# Side-chain changes in a minibinder for a ribbon-helix-helix protein

The target was a ribbon-helix-helix domain-containing protein from Pseudomonadota.

Target sequence: MHAPPPPPPQLQKRSLSLYGHRTSIALEAEFWQVLETMARAEQLALAAFIARLDRHRPPEQTLASLLRLTALRFALNQAPSAPV

Starting binder sequence: SYEDYFDDEDTELEAFVARLMYKLLKLVLAARRNGRSSEEIQEAIAKYYYILAKISAYLFKKFREAAN

Structure prediction before any mutation:
């Protein structure tokens, strides 16, 4: 039993300007891909799309957690207003 | 600041939730690539989504209670 374990998923760290402040966010590539798709569908730059989400974020929730949940919701039902 | 609201078990729970969200996203994207309907996908993952929502609400409530 000498095969190495598979590597864990790599987090991709991006630095974004949100309301004039630089913010660093680390997410798996698939989450970034979904968020980019959502931003394009609304004709927004990714940073502007994320800034809008962050504006409605409860202060106790991390931005990374908000973004993962947002992307997962979209993938489940392809619209932010879809029921859960 | 966050350490004041979470113990070691809560930190591990947050990490578990993040990993589960990642696995679920990959399953959903793969299912859509294979042409599965939204109903089929929702049936396959509904219990995991409810678990994630409950855990996320617990973590959010714990932060909110500590802030008051």
């Amino acid at each position: 039993m000498h095969a190495p374990p598979p590597p864990p998923p790599q987090l991709q760290k991006r630095s974004l300007s949100l309301y004039g402040h630089r913010t660093s966010i680390a997410l798996e590539a698939e989450f970034w891909q979904v968020l980019e798709t959502m931003a394009r569908a609304e004709q927004l730059a990714l940073a502007a799309f994320i800034a809008r989400l962050d504006r409605h974020r409860p202060p106790e929730q991390t931005l990374a957690s908000l973004l993962r949940l947002t992307a997962l919701r979209f993938a489940l039902n392809q619209a932010p207003s879809a029921p859960v | 600041s966050y350490e004041d609201y979470f113990d070691d078990e809560d930190t591990e729970l947050e990490a578990f939730v993040a990993r589960l969200m990642y696995k679920l996203l990959k399953l959903v994207l793969a299912a859509r690539r294979n042409g599965r309907s939204s109903e089929e996908i929702q049936e396959a993952i509904a219990k995991y989504y409810y678990i994630l929502a409950k855990i996320s609400a617990y973590l959010f409530k714990k932060f909110r209670e500590a802030a008051n």

Every structure and binding outcome described here was predicted by computation, and none was measured.

1. The first candidate carried M21→W in the binder's first helix, where methionine rested against target R68 and L69. Predicted target engagement was reduced relative to the starting design, which remained the baseline. The variant could not be placed reliably on the target, perhaps because a bulky, rigid indole did not fit where a flexible chain had.

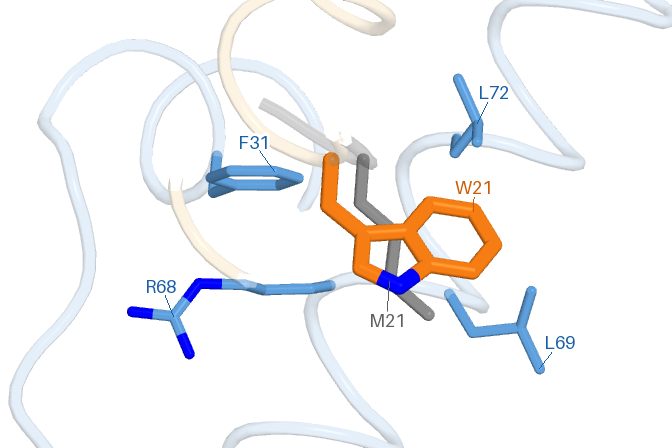
M21→W is shown with target F31, R68, L69 and L72, with the old side chain in gray, the new one in orange and target residues in blue. In every panel, a dashed line is a polar contact in that particular model; the text follows the consensus of the predictions, so the two can differ.

2. F63→H changed a residue in the binder's second helix that lay against target E60. When evaluated, it was predicted to help binding, and it entered the baseline. The histidine made no consistent target contact, so the contacts did not explain the gain, although a more polar ring may have been better suited to the neighborhood of an acidic residue.

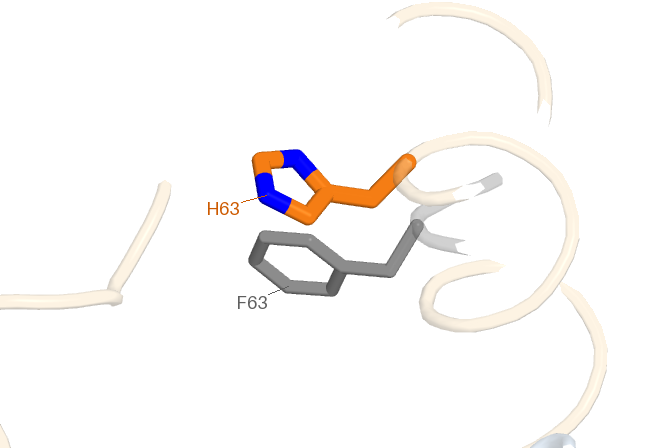
F63→H is shown with the old binder overlaid on the new pose.

3. This candidate combined L24→M, V28→A, R33→E and Q42→M. Binder L24 touched target L72, binder V28 touched target A75 and L76, and binder Q42 hydrogen-bonded to target N77 and the L76 backbone. Binder R33 had no regular partner. The set seemed to leave predicted affinity lower, and it was dropped. M24 kept its contact, A28 reached only target A75, E33 stayed free, and M42 traded hydrogen bonds for packing on target L76 and A79. Binder R32 also lost bonds to the target backbone. Weaker anchoring around target L76 was a plausible cause, but no single change could be blamed.

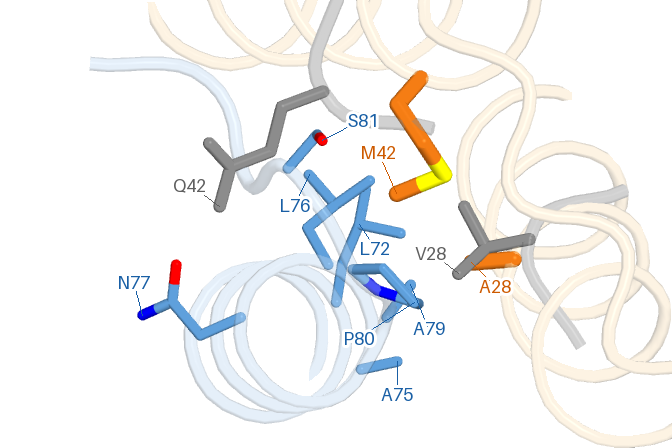
V28→A and Q42→M are shown with target A75, L76, N77 and A79.

4. E9→P, V28→P, S37→D and A57→L came together. Binder V28 sat against target A75 and L76, while binder S37 and A57 only grazed target P80 and E60, respectively. Binder E9 had no stable contact. The variant was expected to lose much of its affinity and was discarded. No dependable bound arrangement emerged. Both prolines fell in the first helix and may have disrupted its backbone hydrogen bonding, though their effects were not isolated.

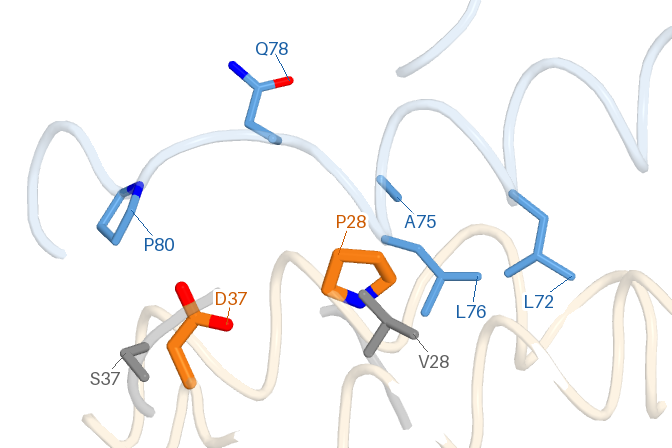
V28→P and S37→D are overlaid on the earlier pose, near target A75, L76 and P80.

5. Y5→V altered a loop residue near the binder's N-terminus that had no persistent target contact. According to the prediction, the variant probably bound less strongly, so tyrosine stayed. Valine made no lasting contact either, and the interface offered no explanation.

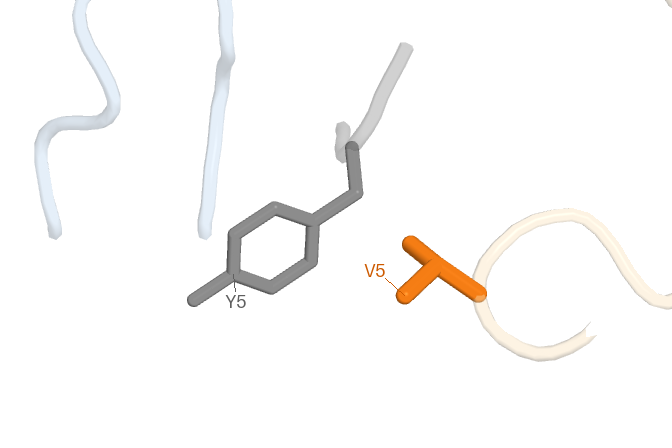
Y5→V is shown with the old binder superimposed on the new pose.

6. R32→M replaced a first-helix arginine that hydrogen-bonded to the backbone of target A75, L76 and Q78 and leaned on Q78. In a word, the predicted result was worse, and the baseline stood. Methionine packed against target A75, Q78 and A79, but the binder shifted, and its S38 and Q42 lost hydrogen bonds to target Q78 and N77, respectively. In this baseline, arginine likely held the binder in place by capping carbonyls at the end of the target helix, which methionine could not do.

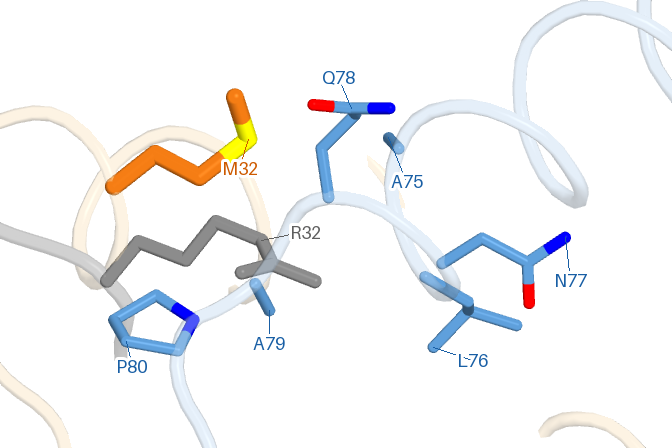
R32→M is shown with target A75, L76, Q78 and A79.

7. L25→E changed a first-helix leucine nestled against target E30, F31 and L72. Modelled engagement was greatly reduced relative to the baseline, and the change was rejected. The complex could no longer be predicted with confidence. Glutamate probably paid both for burying a charge against hydrophobic side chains and for approaching the like charge of target E30.

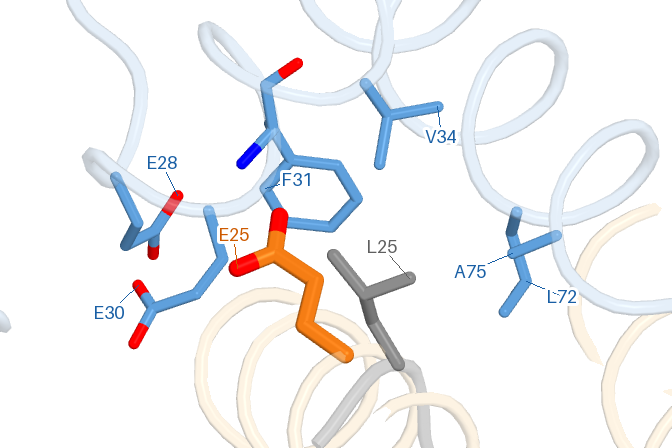
L25→E is overlaid on the earlier pose, among target E30, F31 and L72.

8. R32→Q returned to the binder arginine that bonded to the backbone of target A75, L76 and Q78. On evaluation, the change was predicted to hurt binding, so arginine was retained. Glutamine kept only the bond to A75. Binder S38, Q42 and Y49 also lost hydrogen bonds to target Q78, N77 and R73, respectively. The shorter, neutral amide apparently could not sustain the network on which this baseline relied.

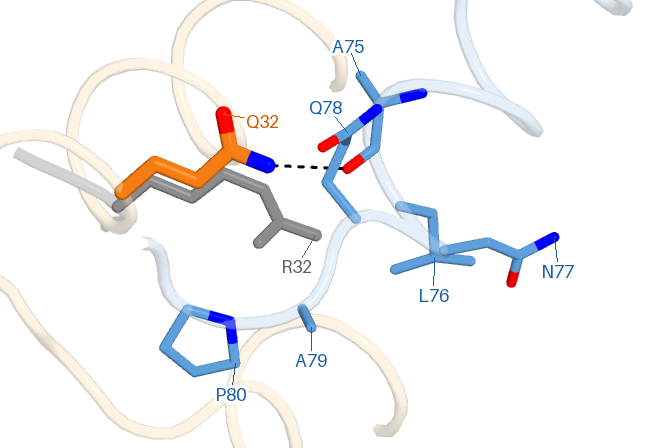
R32→Q is shown beside target residues A75 through P80.

9. Y5→Q put glutamine in place of the binder's loop tyrosine, which had no steady partner on the target. This appeared to leave computed affinity lower, and it was not kept. Binder Q5 and Y2 both gained contact with target L11, while binder S38 lost its bond to the target Q78 backbone. Since valine had also fared worse, tyrosine may have helped to organize the binder's own N-terminus.

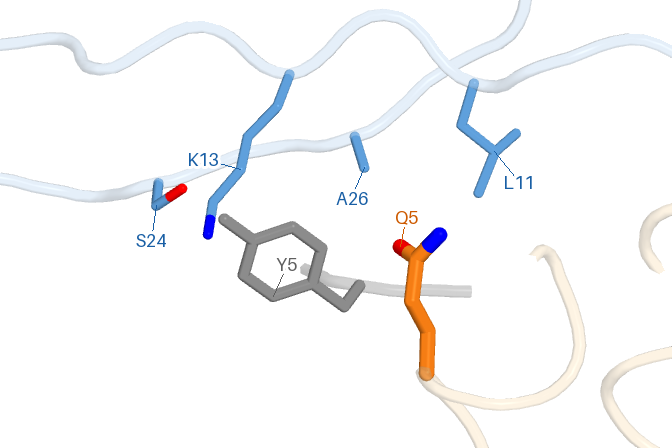
Y5→Q is shown with target L11, K13, S24 and A26.

10. Y22→W enlarged a first-helix ring that lay against target E28, E30 and F31 and hydrogen-bonded to E30. The variant was predicted to lose affinity and was set aside. Tryptophan preserved the hydrogen bond and touched target P9, E28 and F31. Binder L29 gained contact with target V34, but binder L24 came away from target L72. The larger ring may have disturbed packing further along the helix.

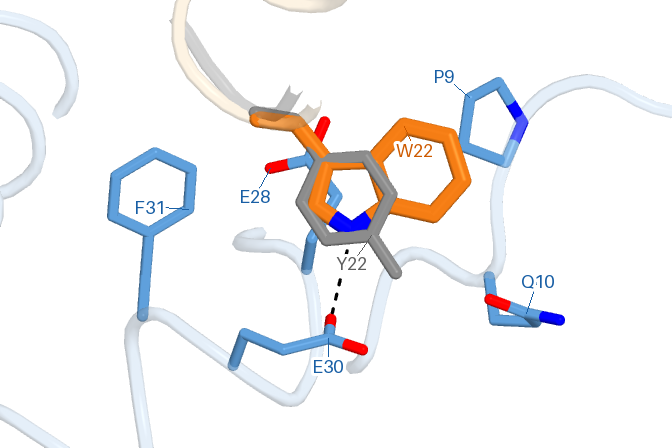
Y22→W is shown with target P9, E28, E30 and F31.

11. S38→K changed the serine at the start of the binder's second helix, which hydrogen-bonded to the target Q78 backbone. As modelled, the variant probably bound more strongly, and it became the baseline. In a shifted pose, lysine lay along target L76, N77 and A79, and its backbone hydrogen-bonded to that of target P80. Binder R32, S37 and E39 gained contacts with target A79, A82 and S81, respectively, while binder R32 released target Q78 and binder L29 left target E30. The benefit likely came from the long side chain's packing and a broader hold on the target's C-terminal loop, since no salt bridge appeared.

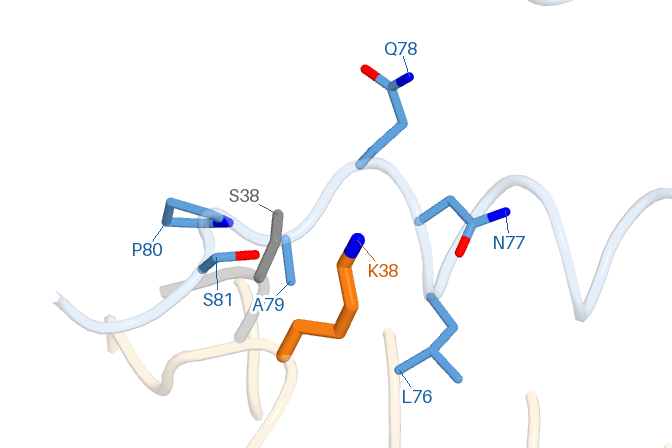
S38→K is shown with target residues L76 through S81.

12. This candidate combined M21→Q, K26→M, Y49→F and F60→A. In the first helix, M21 touched target R68 and K26 brushed target E30. In the second, Y49 touched target L72 and F60 touched target E60 and Q61. The predicted outcome, in a word, was better, and all four changes were carried forward. Q21 stayed against target R68 and added a hydrogen bond to the target S65 backbone. M26 settled on target E30, F49 reached target L72 and L76, and A60 kept target E60. Binder H63 also gained target P59. The new bond and wider hydrophobic packing were plausible contributors, but the credit could not be divided.

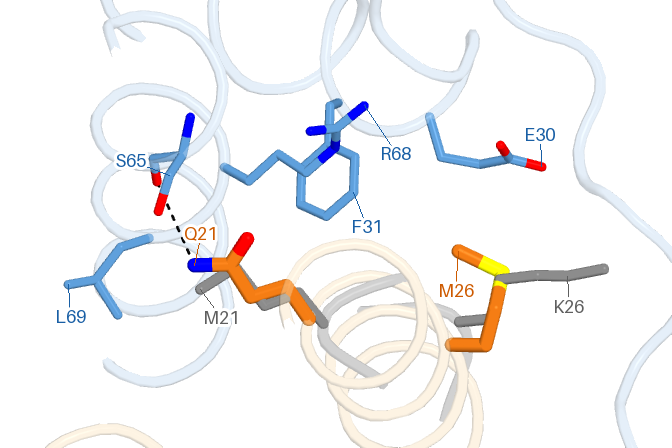
M21→Q and K26→M are shown with target E30, F31, S65, R68 and L69.

13. E39→P replaced a glutamate early in the second helix that touched target S81 and hydrogen-bonded to the target A82 backbone. Predicted engagement fell sharply relative to the baseline, so glutamate stayed. Proline made no stable contact, binder S37 left target A82, and binder R32 lost its hold on target A75 and A79. Removing the glutamate probably loosened the grip on the whole loop, and proline's constrained backbone may have added to the damage.

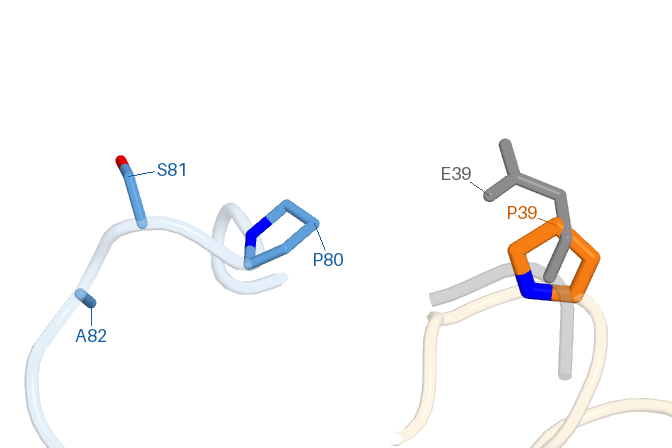
E39→P is shown with target P80, S81 and A82.

14. V17→E changed a first-helix valine that only skimmed target S65. Evaluation predicted that it hurt binding, and it was not adopted. Glutamate formed a hydrogen bond to target S65, but binder H63 lost contact with target P59. The new bond may not have repaid the cost of partly stripping water from a carboxylate.

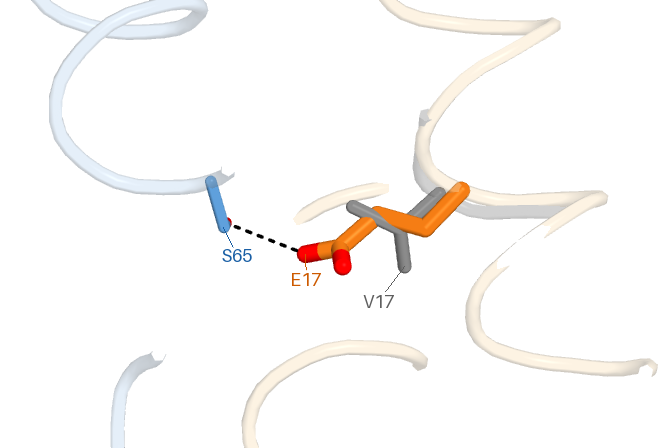
V17→E is shown next to target S65.

15. R19→K, E39→R, Q42→N and L59→A were tried together. Binder E39 engaged target S81 and the A82 backbone, binder Q42 rested on target L76, and binder L59 grazed target E60. Binder R19 had no regular contact. The combination seemed to leave predicted affinity far lower and was discarded. N42 still touched target L76, but K19, R39 and A59 had no steady partners. Binder S37 and H63 lost their contacts with target A82 and P59, and binder K38 lost its bond to target P80. The resemblance to E39→P suggested a role for the missing glutamate, although the other changes could have contributed.

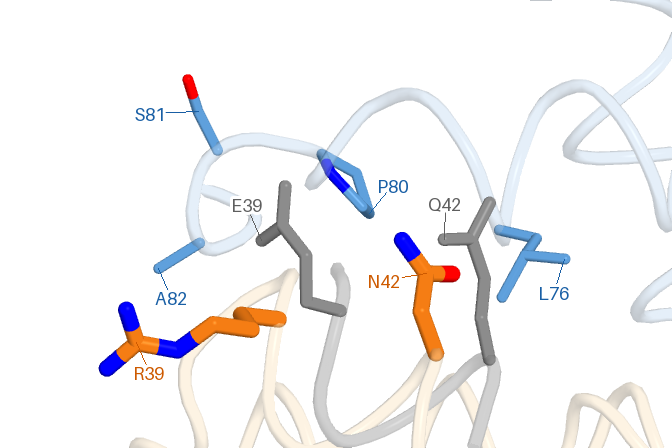
E39→R and Q42→N are shown with target L76, P80, S81 and A82.

16. F49→A removed the second-helix ring that covered target L72 and L76. The variant was expected to lose affinity, and phenylalanine was kept. Alanine made no lasting contact, binder Q21 lost its bond to target S65, and binder H63 left target P59. Target E60 gained a backbone hydrogen bond with binder H63 and a salt bridge with binder R64, but these apparently could not make up for uncovering the leucines.

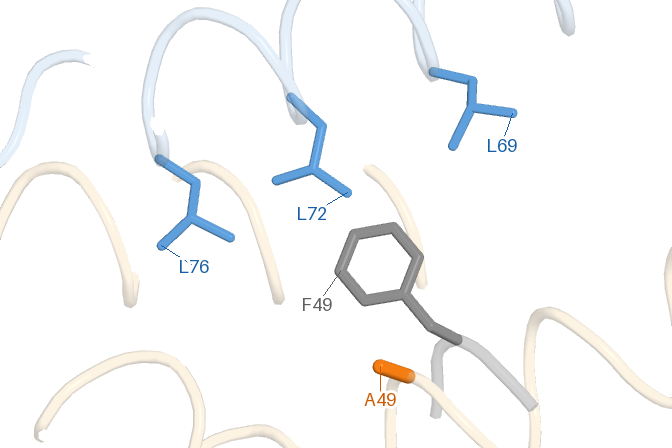
F49→A is shown with target L69, L72 and L76.

17. R19→M changed a first-helix arginine with no consistent target contact. By prediction, the variant probably bound about as strongly as the baseline, which was left unchanged. Methionine found no steady partner either, suggesting that the charge at this position mattered little to the interface.

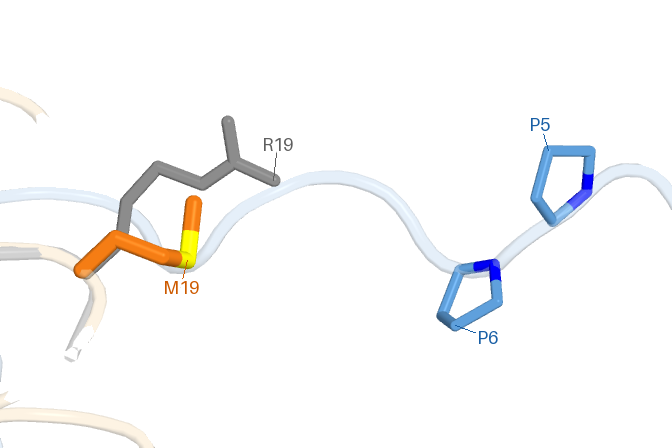
R19→M is shown with target P5 and P6.

18. R32→M was tried again, now in a baseline where the arginine hydrogen-bonded to the target A75 backbone and touched target A79. In a word, the predicted effect was neutral, and arginine remained. Methionine lay against target Q78 and A79, and binder E39 gained a hydrogen bond to target S81. The same change had been costly in candidate 6. With binder K38 and E39 now holding the target loop, the arginine had probably become less important.

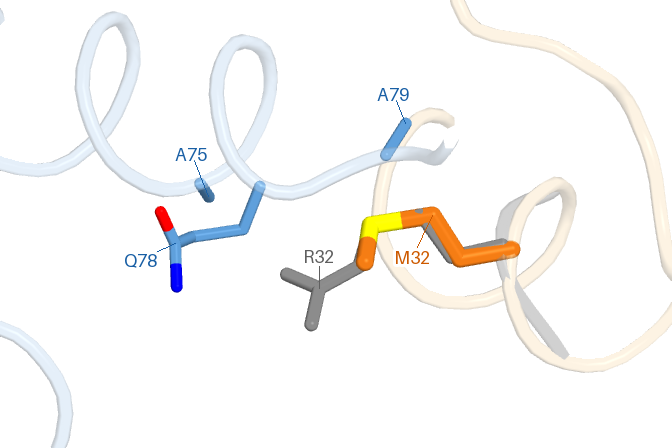
R32→M is shown with target A75, Q78 and A79.

The best design overall was candidate 12, which carried M21→Q, K26→M, S38→K, Y49→F, F60→A and F63→H. Its predicted binding was far better than that of the starting design, and its interface was modelled with confidence.

Final binder sequence: SYEDYFDDEDTELEAFVARLQYKLLMLVLAARRNGRSKEEIQEAIAKYFYILAKISAYLAKKHREAAN

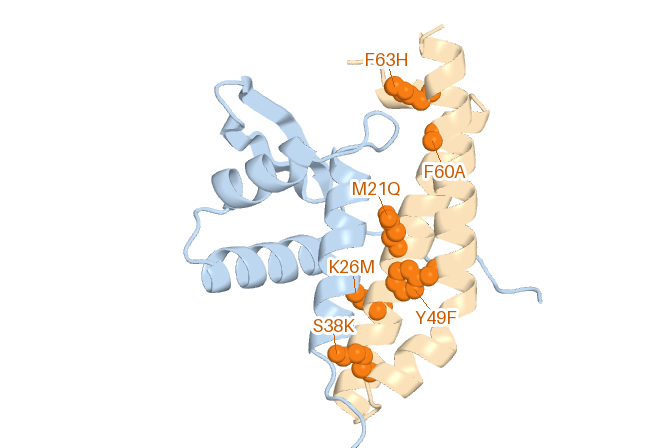
The final complex is shown with the target in pale blue, the binder in pale orange and the side chains that differ from the start as orange spheres.

The predictions favored a hydrophobic center, with binder L24, L25, V28, I41 and F49 covering target F31, L72, A75 and L76. Leucine was strongly preferred to glutamate at binder position 25, and phenylalanine was preferred to alanine at 49. Beside this center, the best design used side chains that both packed and hydrogen-bonded: tyrosine at 22 for target E30, and glutamine at 21 for target S65 and R68, though the glutamine was tested only in combination. Near target P59 and E60, histidine was favored over phenylalanine at binder position 63, and alanine was accommodated at 60.

At the target's C-terminal loop, the predictions favored a long lysine at binder position 38 and a hydrogen-bonding glutamate at 39. Arginine at 32 mattered chiefly before that grip had formed. They disfavored tryptophan at 21 or 22, glutamate at 17 or 25, proline at 39, and replacing binder Y5 with valine or glutamine. Combinations that shortened binder V28 or put prolines in the first helix also fared poorly, as did new peripheral contacts gained at the expense of central packing.